An isoleucine on a loop marks the middle of this binding site on a haloacid dehalogenase from Ferroplasmaceae. To one side lies a patch of nonpolar residues edged with charges, and to the other a helical surface that mixes leucine with acidic and basic side chains. The starting design, a 66-residue minibinder, laid two helices across the site.

Target sequence: MKKLLLFDVDGTLMEESPTHTESFNYACRKVYGVETDIYSFPRHGMTDTGILYGLLERAGLDDAKISVHINDALKIMLEYVKNNIKPEDYKLLNGVNTALKEFYDLGYTLGLLTGNIQGVAELRAEKAGISKYFSTGGYGSDSMIRSELVLYALKRLGIKIDLMNVYLIGDTPLDIKAARDAGARAIAVATGIYKIDELKNADLSLNSLEEKNKIIEFLKNQ

Starting binder sequence: MTKRERKLFDAKFYLKYAQRNFKLVKMIYREQAAEYSPEELGSLERMRVSLAKEIVELREEIRELE

The predicted pose of the binder on its target:
């Protein structure tokens, strides 16, 4: 029975990218002429587009003004990341490379599910040497609704997989909620800013992808 | 900004975010339902219900913080 594993990037596959983080302030300044502070904003688990709206609303802009230039801002963010990307922007978390290889070799279908805009996610995965494992993705550029990214990933895959065989692997309560809202399953890893006891309502909760064998055992019993 | 003021600001932001997403899901149902399988429509309905619940909870939180 085919299973799809969808991985969040930041806090799950990789450390947060400082360059991607700075790109929010940069784009707000370049496109909208406003100074923002990404570091004081509760961004974890949100899409890039959602974060931009939040920063710009804090700066006093209304939705109508934001929406007119939002695609320009996302484009500027991507250009900033392309021009400034460093090894620290694609640093794999412990156990990730080994886990992805084993899931792939066992015949699981793998995809990305991330709030990052597609170009940023793809560039970081390519630089990290893990692009080869992924057959699909749902990205922050597809929708502001994180649970809808599951549907985008399935449509791009082009193979029918029932949602009960889709597993979102992530590090935030918003990842768990996104899986539930989509009708998919949730596997949580405590490799981001949330402790494992804040992730207990997932179908499986782990300290890290170093515990890949627990994931494999869990999936065999589904 | 005090902790209370920060909580209130964040709750108001999340309320706007949830309301925007709720409108988007409703529009998809109204105008694009034929483009979705029954399973996908079930996912959209779960999203709509979850957003509605979140909106109610955020309104209550805001009322308590104000």
């Amino acid at each position: 029975m085919k299973k799809l594993l969808l991985f969040d990037v930041d806090g799950t596959l990789m450390e947060e990218s400082p360059t991607h983080t700075e790109s929010f302030n940069y784009a707000c300044r370049k496109v909208y002429g406003v100074e923002t502070d990404i570091y004081s904003f509760p961004r974890h688990g949100m899409t890039d587009t959602g974060i931009l709206y939040g920063l710009l609303e804090r700066a006093g802009l209304d939705d109508a003004k934001i929406s007119v230039h939002i695609n320009d801002a996302l484009k500027i963010m991507l250009e900033y990341v392309k021009n400034n990307i460093k090894p620290e922007d694609y640093k794999l978390l412990n156990g990730v490379n080994t886990a992805l290889k084993e899931f792939y070799d066992l015949g699981y279908t793998l995809g990305l599910l991330t709030g990052n805009i597609q170009g940023v996610a793809e560039l970081r995965a390519e630089k990290a040497g893990i692009s080869k494992y992924f057959s699909t993705g749902g990205y922050g550029s597809d929708s502001m609704i994180r649970s809808e990214l599951v549907l985008y990933a399935l449509k791009r895959l082009g193979i029918k997989i029932d949602l009960m065989n889709v597993y979102l692997i992530g590090d935030t309560p918003l990842d768990i909620k996104a899986a539930r809202d989509a009708g998919a399953r949730a596997i949580a890893v405590a490799t981001g800013i949330y402790k494992i006891d804040e992730l207990k309502n997932a179908d499986l909760s782990l300290n890290s992808l170093e515990e890949k064998n627990k994931i494999i055992e869990f999936l065999k019993n589904q | 900004m005090t902790k209370r003021e920060r909580k209130l600001f964040d709750a108001k932001f999340y309320l706007k975010y949830a309301q925007r997403n709720f409108k988007l899901v409703k529009m998809i149902y109204r105008e694009q339902a034929a483009e979705y399988s029954p399973e996908e429509l079930g996912s959209l309905e779960r999203m709509r219900v979850s957003l509605a619940k979140e909106i109610v909870e955020l309104r209550e939180e805001i009322r308590e913080l104000e």

All structures and changes in binding described here were computed, and none was checked by experiment. Each round modified the best design so far, called the reference, and was judged against it.

## Round 1: R20G/N21W/E35W

For binding to the target, R20G/N21W/E35W was predicted to be very harmful. Binder R20 had formed salt bridges with target E57 and D63, while binder N21 touched the central isoleucine, I145, and binder E35 grazed target K155. The variant could not be placed reliably on the target. Glycine removes the charge and tends to destabilize helices, but either tryptophan may also have contributed.

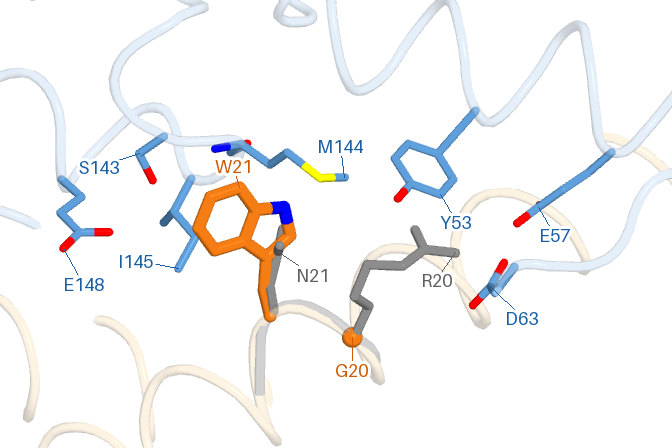
N21W and R20G are laid onto the earlier design's pose near target E57, D63 and I145, with old side chains gray, new ones orange and target residues blue. These views use one predicted model apiece and draw its polar contacts as dashes; some don't hold up in repeat predictions, and the text doesn't count them.

## Round 2: L24Y

L24Y yielded a binder expected to grip the target more firmly, and it became the reference. The leucine, on helix 1, had scarcely reached target I145. Tyrosine rested against target I145 and E148 and hydrogen-bonded to the latter. Its longer reach and polar tip apparently outweighed the loss of a salt bridge between binder E39 and target K160.

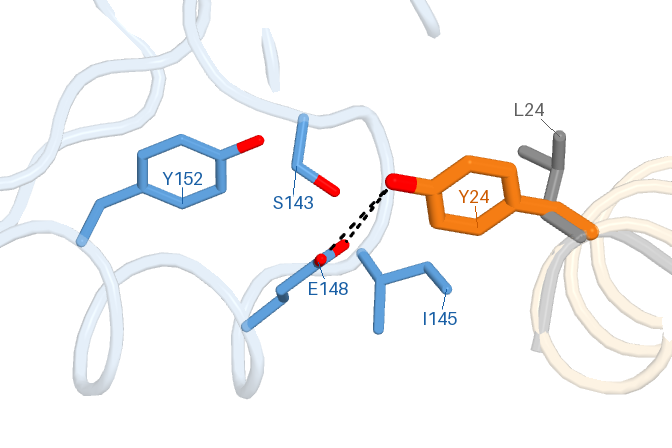
L24Y is shown with target S143, I145, E148 and Y152.

## Round 3: F9R/R20W

The affinity of F9R/R20W was estimated to be lower than that of the reference, and the pair was dropped. Binder F9 had leaned on target R58, so arginine there brought two positive charges together. Binder W20 only brushed target D63, giving up the salt bridges to E57 and D63. Both changes plausibly hurt, despite a new bridge from binder K16 to target E57.

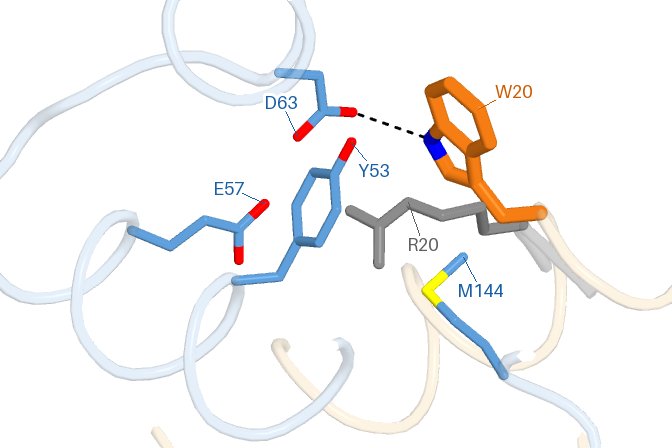
R20W is shown with target Y53, E57, D63 and M144.

## Round 4: Y17H/N21S

Computationally, the binder carrying Y17H/N21S bound more favorably than the reference, and both helix 1 substitutions were kept. Histidine stayed against target M46 and M144, though without tyrosine's contact with G50 or its hydrogen bond to the M144 backbone. Serine still touched target I145. Binder Y24 lost its hydrogen bond, but binder F13 and Y14 now reached target P42, and Y14 also met target M46. The smaller side chains may have let the helix settle differently, although their effects were not separated.

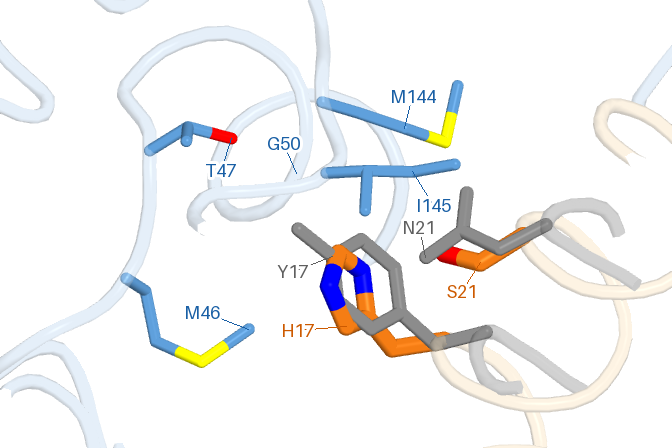
Y17H and N21S appear beside target M46, G50, M144 and I145.

## Round 5: M47Y

When M47Y was evaluated for binding, the prediction was strongly unfavorable, so methionine stayed. From helix 2, binder M47 had nestled among target S147, E148, L151 and D181. With tyrosine, no dependable complex emerged, suggesting that a rigid ring could not reproduce the fit of a flexible chain.

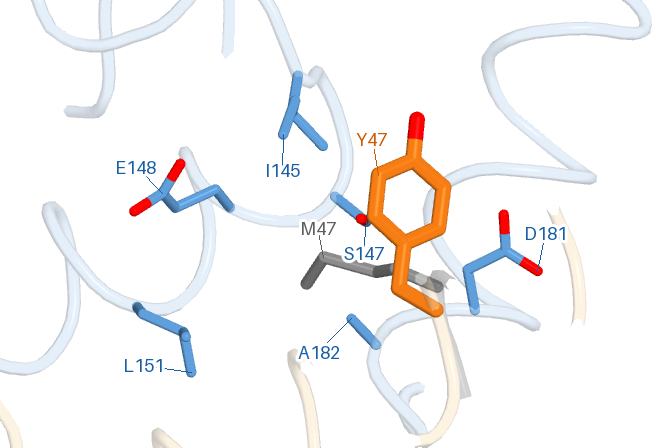
M47Y is shown among target S147, E148, L151 and D181.

## Round 6: Y24N

Y24N was predicted to do severe harm to binding and was rejected. Binder Y24 had covered target I145, and the variant's position on the target was uncertain. Asparagine is probably too short and polar to partner that isoleucine from here.

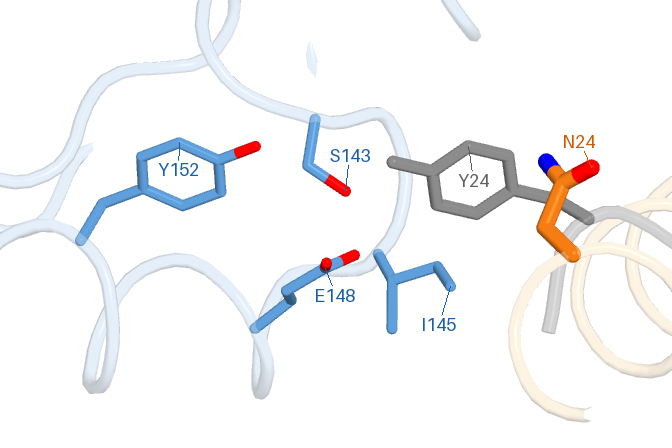
Y24N appears beside target I145 and E148.

## Round 7: F13H

F13H gave a binder modelled to hold the target far less firmly, and the reference stood. Binder F13, on helix 1, had contacted target F41, P42, M46 and G54. Histidine lost G54 but kept the others and added a hydrogen bond to the P42 backbone. That bond may not have repaid the cost of burying a polar ring in a nonpolar patch.

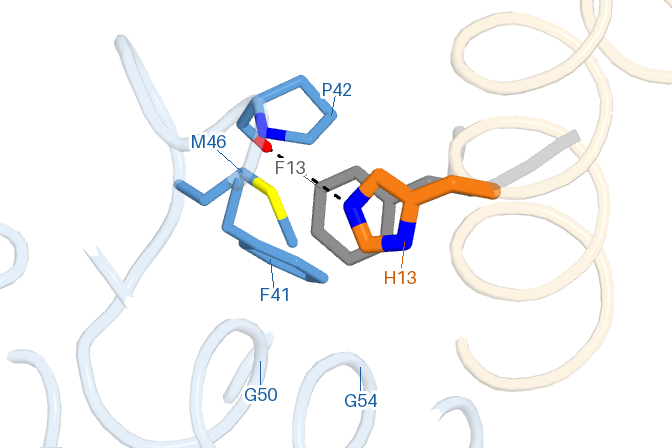
F13H is shown with target F41, P42, M46 and G54.

## Round 8: R20M

The estimated affinity of R20M fell far below that of the reference, so arginine was retained. Binder R20 had lain against target Y53 while pairing with E57 and D63. Methionine offers a long chain without the charge, and it produced no trustworthy binding geometry. This single substitution pointed to the salt bridges as the main contribution of the position.

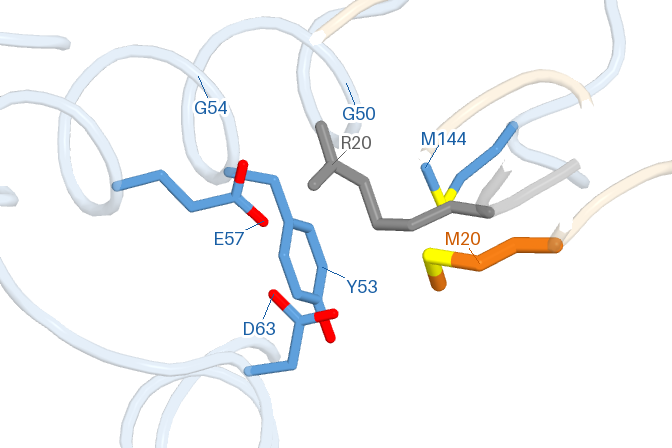
R20M appears near target Y53, E57 and D63.

## Round 9: R20E/E39L/E54D

In the calculations, R20E/E39L/E54D bound much less favorably than the reference and was discarded. Binder R20 had paired with target E57 and D63, and on helix 2, binder E39 and E54 formed salt bridges in this reference with target K160 and K177, respectively. The variant had no reliable placement. Repulsion at position 20 is a likely cause, but removing one helix 2 acid and shortening the other could have added to it.

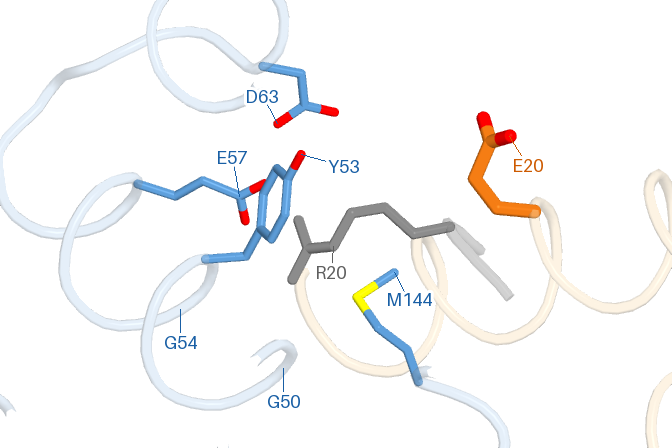
R20E is shown with target Y53, E57 and D63.

## Round 10: R6A

The computed verdict on R6A was strongly unfavorable for binding, and it was not kept. Binder R6, early in helix 1, had hydrogen-bonded to the backbone of target S40. Alanine made no lasting contact, and binder Y14 also lost touch with target P42 and M46. The arginine may therefore help hold this end of the helix in place.

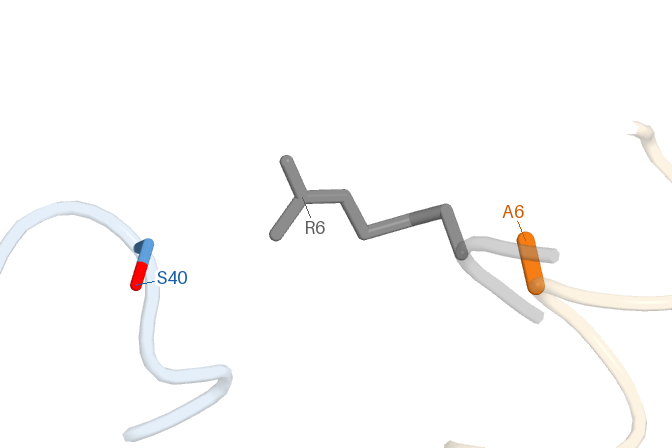
R6A appears beside target S40.

## Round 11: Y14M/K16H/Y24N

For binding, Y14M/K16H/Y24N was predicted to be highly damaging, leaving the reference unchanged. The original binder residues had touched target P42 and M46 (Y14), E57 (K16) and I145 (Y24). No convincing complex was obtained. Because Y24N had been very harmful alone, this round said little about the other substitutions.

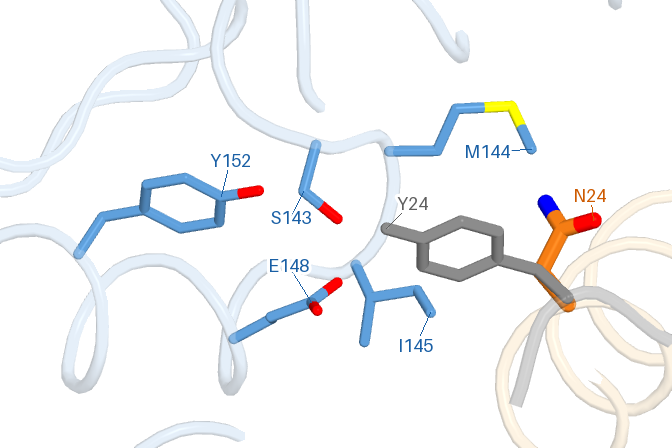
Y24N is shown with target M144, I145 and E148.

## Round 12: L51F

L51F produced a binder predicted to grip more firmly, and it became the reference. Binder L51, on helix 2, had made no consistent contact, whereas phenylalanine reached target I145. Binder Y24 also regained its contact and hydrogen bond with target E148. The larger ring probably helped enclose the isoleucine between the binder's helices.

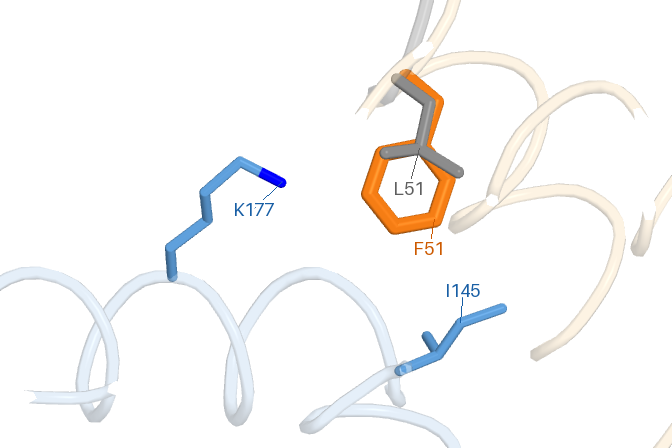
L51F appears with target I145 and K177.

## Round 13: F9A/Y24L/E40Q

The affinity of F9A/Y24L/E40Q was estimated to exceed that of the reference, and all three were carried forward. Binder F9 had rested on target P42 and R58. Alanine instead hydrogen-bonded to R58 through its backbone, and binder D10 gained a salt bridge to the same arginine. Binder L24 kept target I145 but lost E148. Binder Q40 exchanged a salt bridge with target K155 for contact with L151, while binder E35 took over that lysine and binder Y36 also met the leucine. The rearranged charge pairs may explain the gain, but no single substitution can be credited.

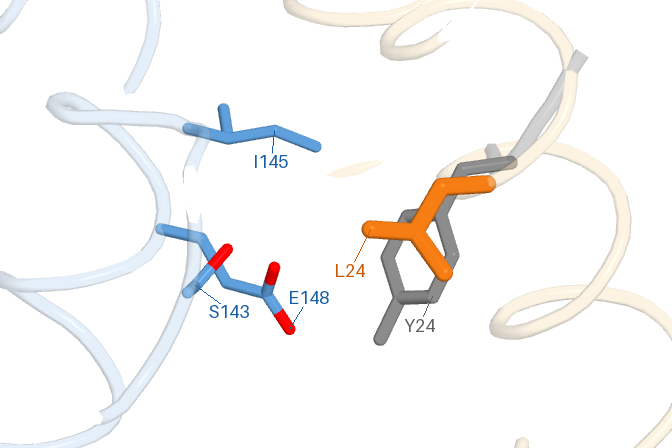
Y24L is shown with target S143, I145 and E148.

## Round 14: V25M/R46N

Computationally, V25M/R46N bound comparably to the reference, which was retained. Binder V25 had only skimmed target I145, while methionine lay against I145 and E148. Binder N46 preserved arginine's hydrogen bond to the target D181 backbone and added one to that of R180. These gains may have been offset as binder S43 lost its packing against target L151 and A182.

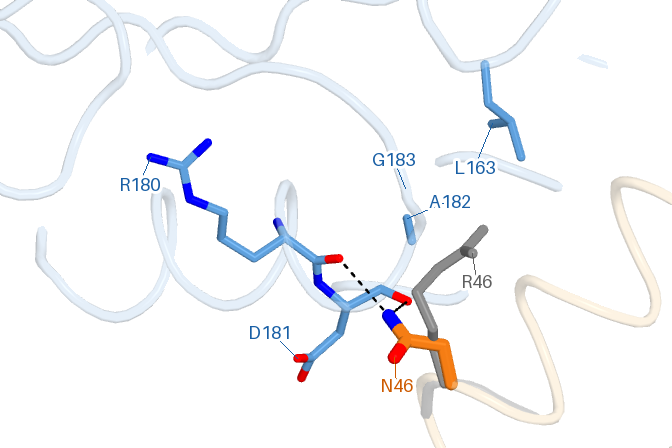
R46N appears near target R180, D181 and A182.

## Round 15: M47L

Evaluation of M47L gave a strongly unfavorable binding prediction, and it was set aside. Binder M47 had fitted among target S147, E148, L151, D181 and A182, but the leucine variant could not be positioned with confidence. Leucine is similarly nonpolar but shorter and branched, so shape seemed to matter here.

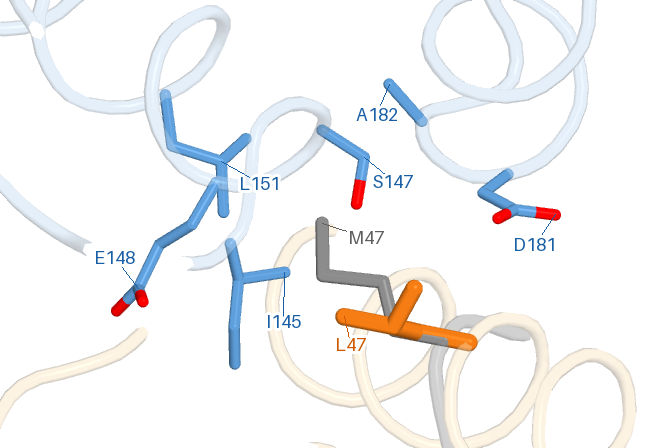
M47L is shown among target S147, E148, L151, D181 and A182.

## Round 16: D10E/H17W/E39Y

D10E/H17W/E39Y was predicted to be very harmful to binding and was not adopted. Binder E10 still touched target P42 but lacked the salt bridge to R58. Binder W17 added contact with target G50, and binder Y39 replaced a like-charge approach to target D162 with a hydrogen bond. Elsewhere, binder A9, F13 and E35 lost their links to target R58, P42 and K155, respectively. The larger residues may have shifted the binder enough to outweigh their local gains.

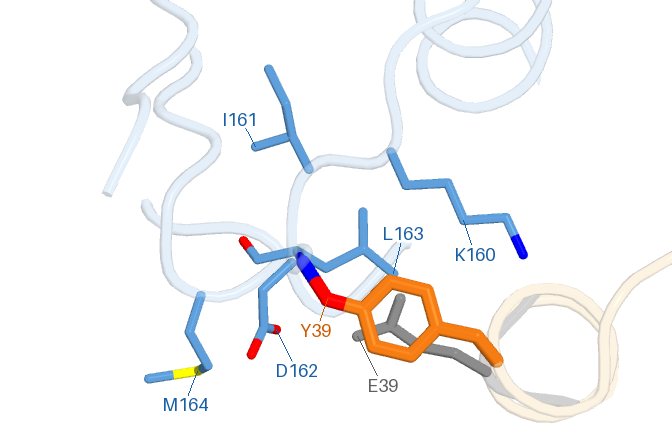
E39Y appears beside target K160, D162 and L163.

## Round 17: M47F

M47F yielded a binder expected to grip far less firmly, so methionine again remained. Phenylalanine touched the same target residues, so the local contacts did not explain the result. Binder A9 and E35 lost their bonds to target R58 and K155, hinting that accommodating the ring disturbed distant parts of the interface.

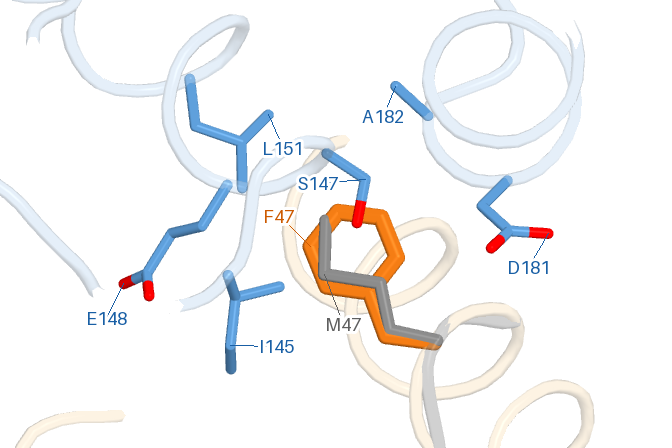
M47F is shown among target S147, E148, L151, D181 and A182.

## Round 18: D10V/F13S

The affinity of D10V/F13S was estimated to be lower than that of the reference, and neither substitution was kept. Binder V10 retained contact with target P42 but could not pair with R58. Binder S13 hydrogen-bonded to target R58 and still touched F41, but lost P42, M46, G50 and G54. Both the missing charge and the uncovered nonpolar patch could have contributed.

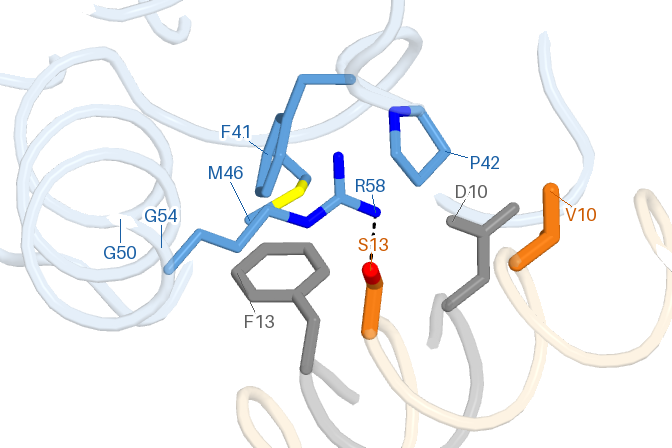
F13S and D10V appear with target F41, P42, M46 and R58.

## The resulting design

The best design was the reference from round 13, predicted to bind far better than the start and modelled with a confident interface. It carried F9A/Y17H/N21S/E40Q/L51F, with position 24 back at leucine.

Final binder sequence: MTKRERKLADAKFYLKHAQRSFKLVKMIYREQAAEYSPEQLGSLERMRVSFAKEIVELREEIRELE

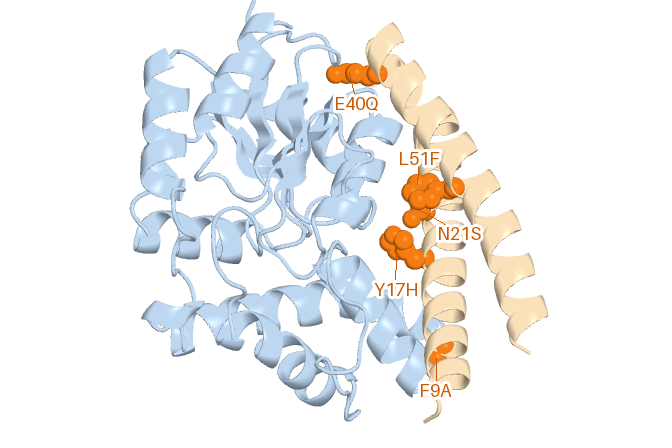
The final complex is shown with the target pale blue, the binder pale orange and side chains that differ from the start as orange spheres.

On binder helix 1, the predictions favored phenylalanine at 13 for the patch around target F41, P42 and M46, arginine at 20 for target E57 and D63, and arginine at 6 for the target S40 backbone. On helix 2, they favored flexible, unbranched methionine at 47 beside target L151. Target I145 was best served by leucine or tyrosine at binder position 24 and phenylalanine at 51. Binder H17 and S21, and likewise A9 and Q40, were supported only in combination, as was the pairing of binder D10 with target R58.

The predictions argued against removing the arginine at binder position 6 or 20, putting histidine or serine at 13 or asparagine at 24, and replacing M47 with leucine or an aromatic ring. An added hydrogen bond was no guarantee of better computed binding when it came at the expense of nonpolar cover or an established salt bridge.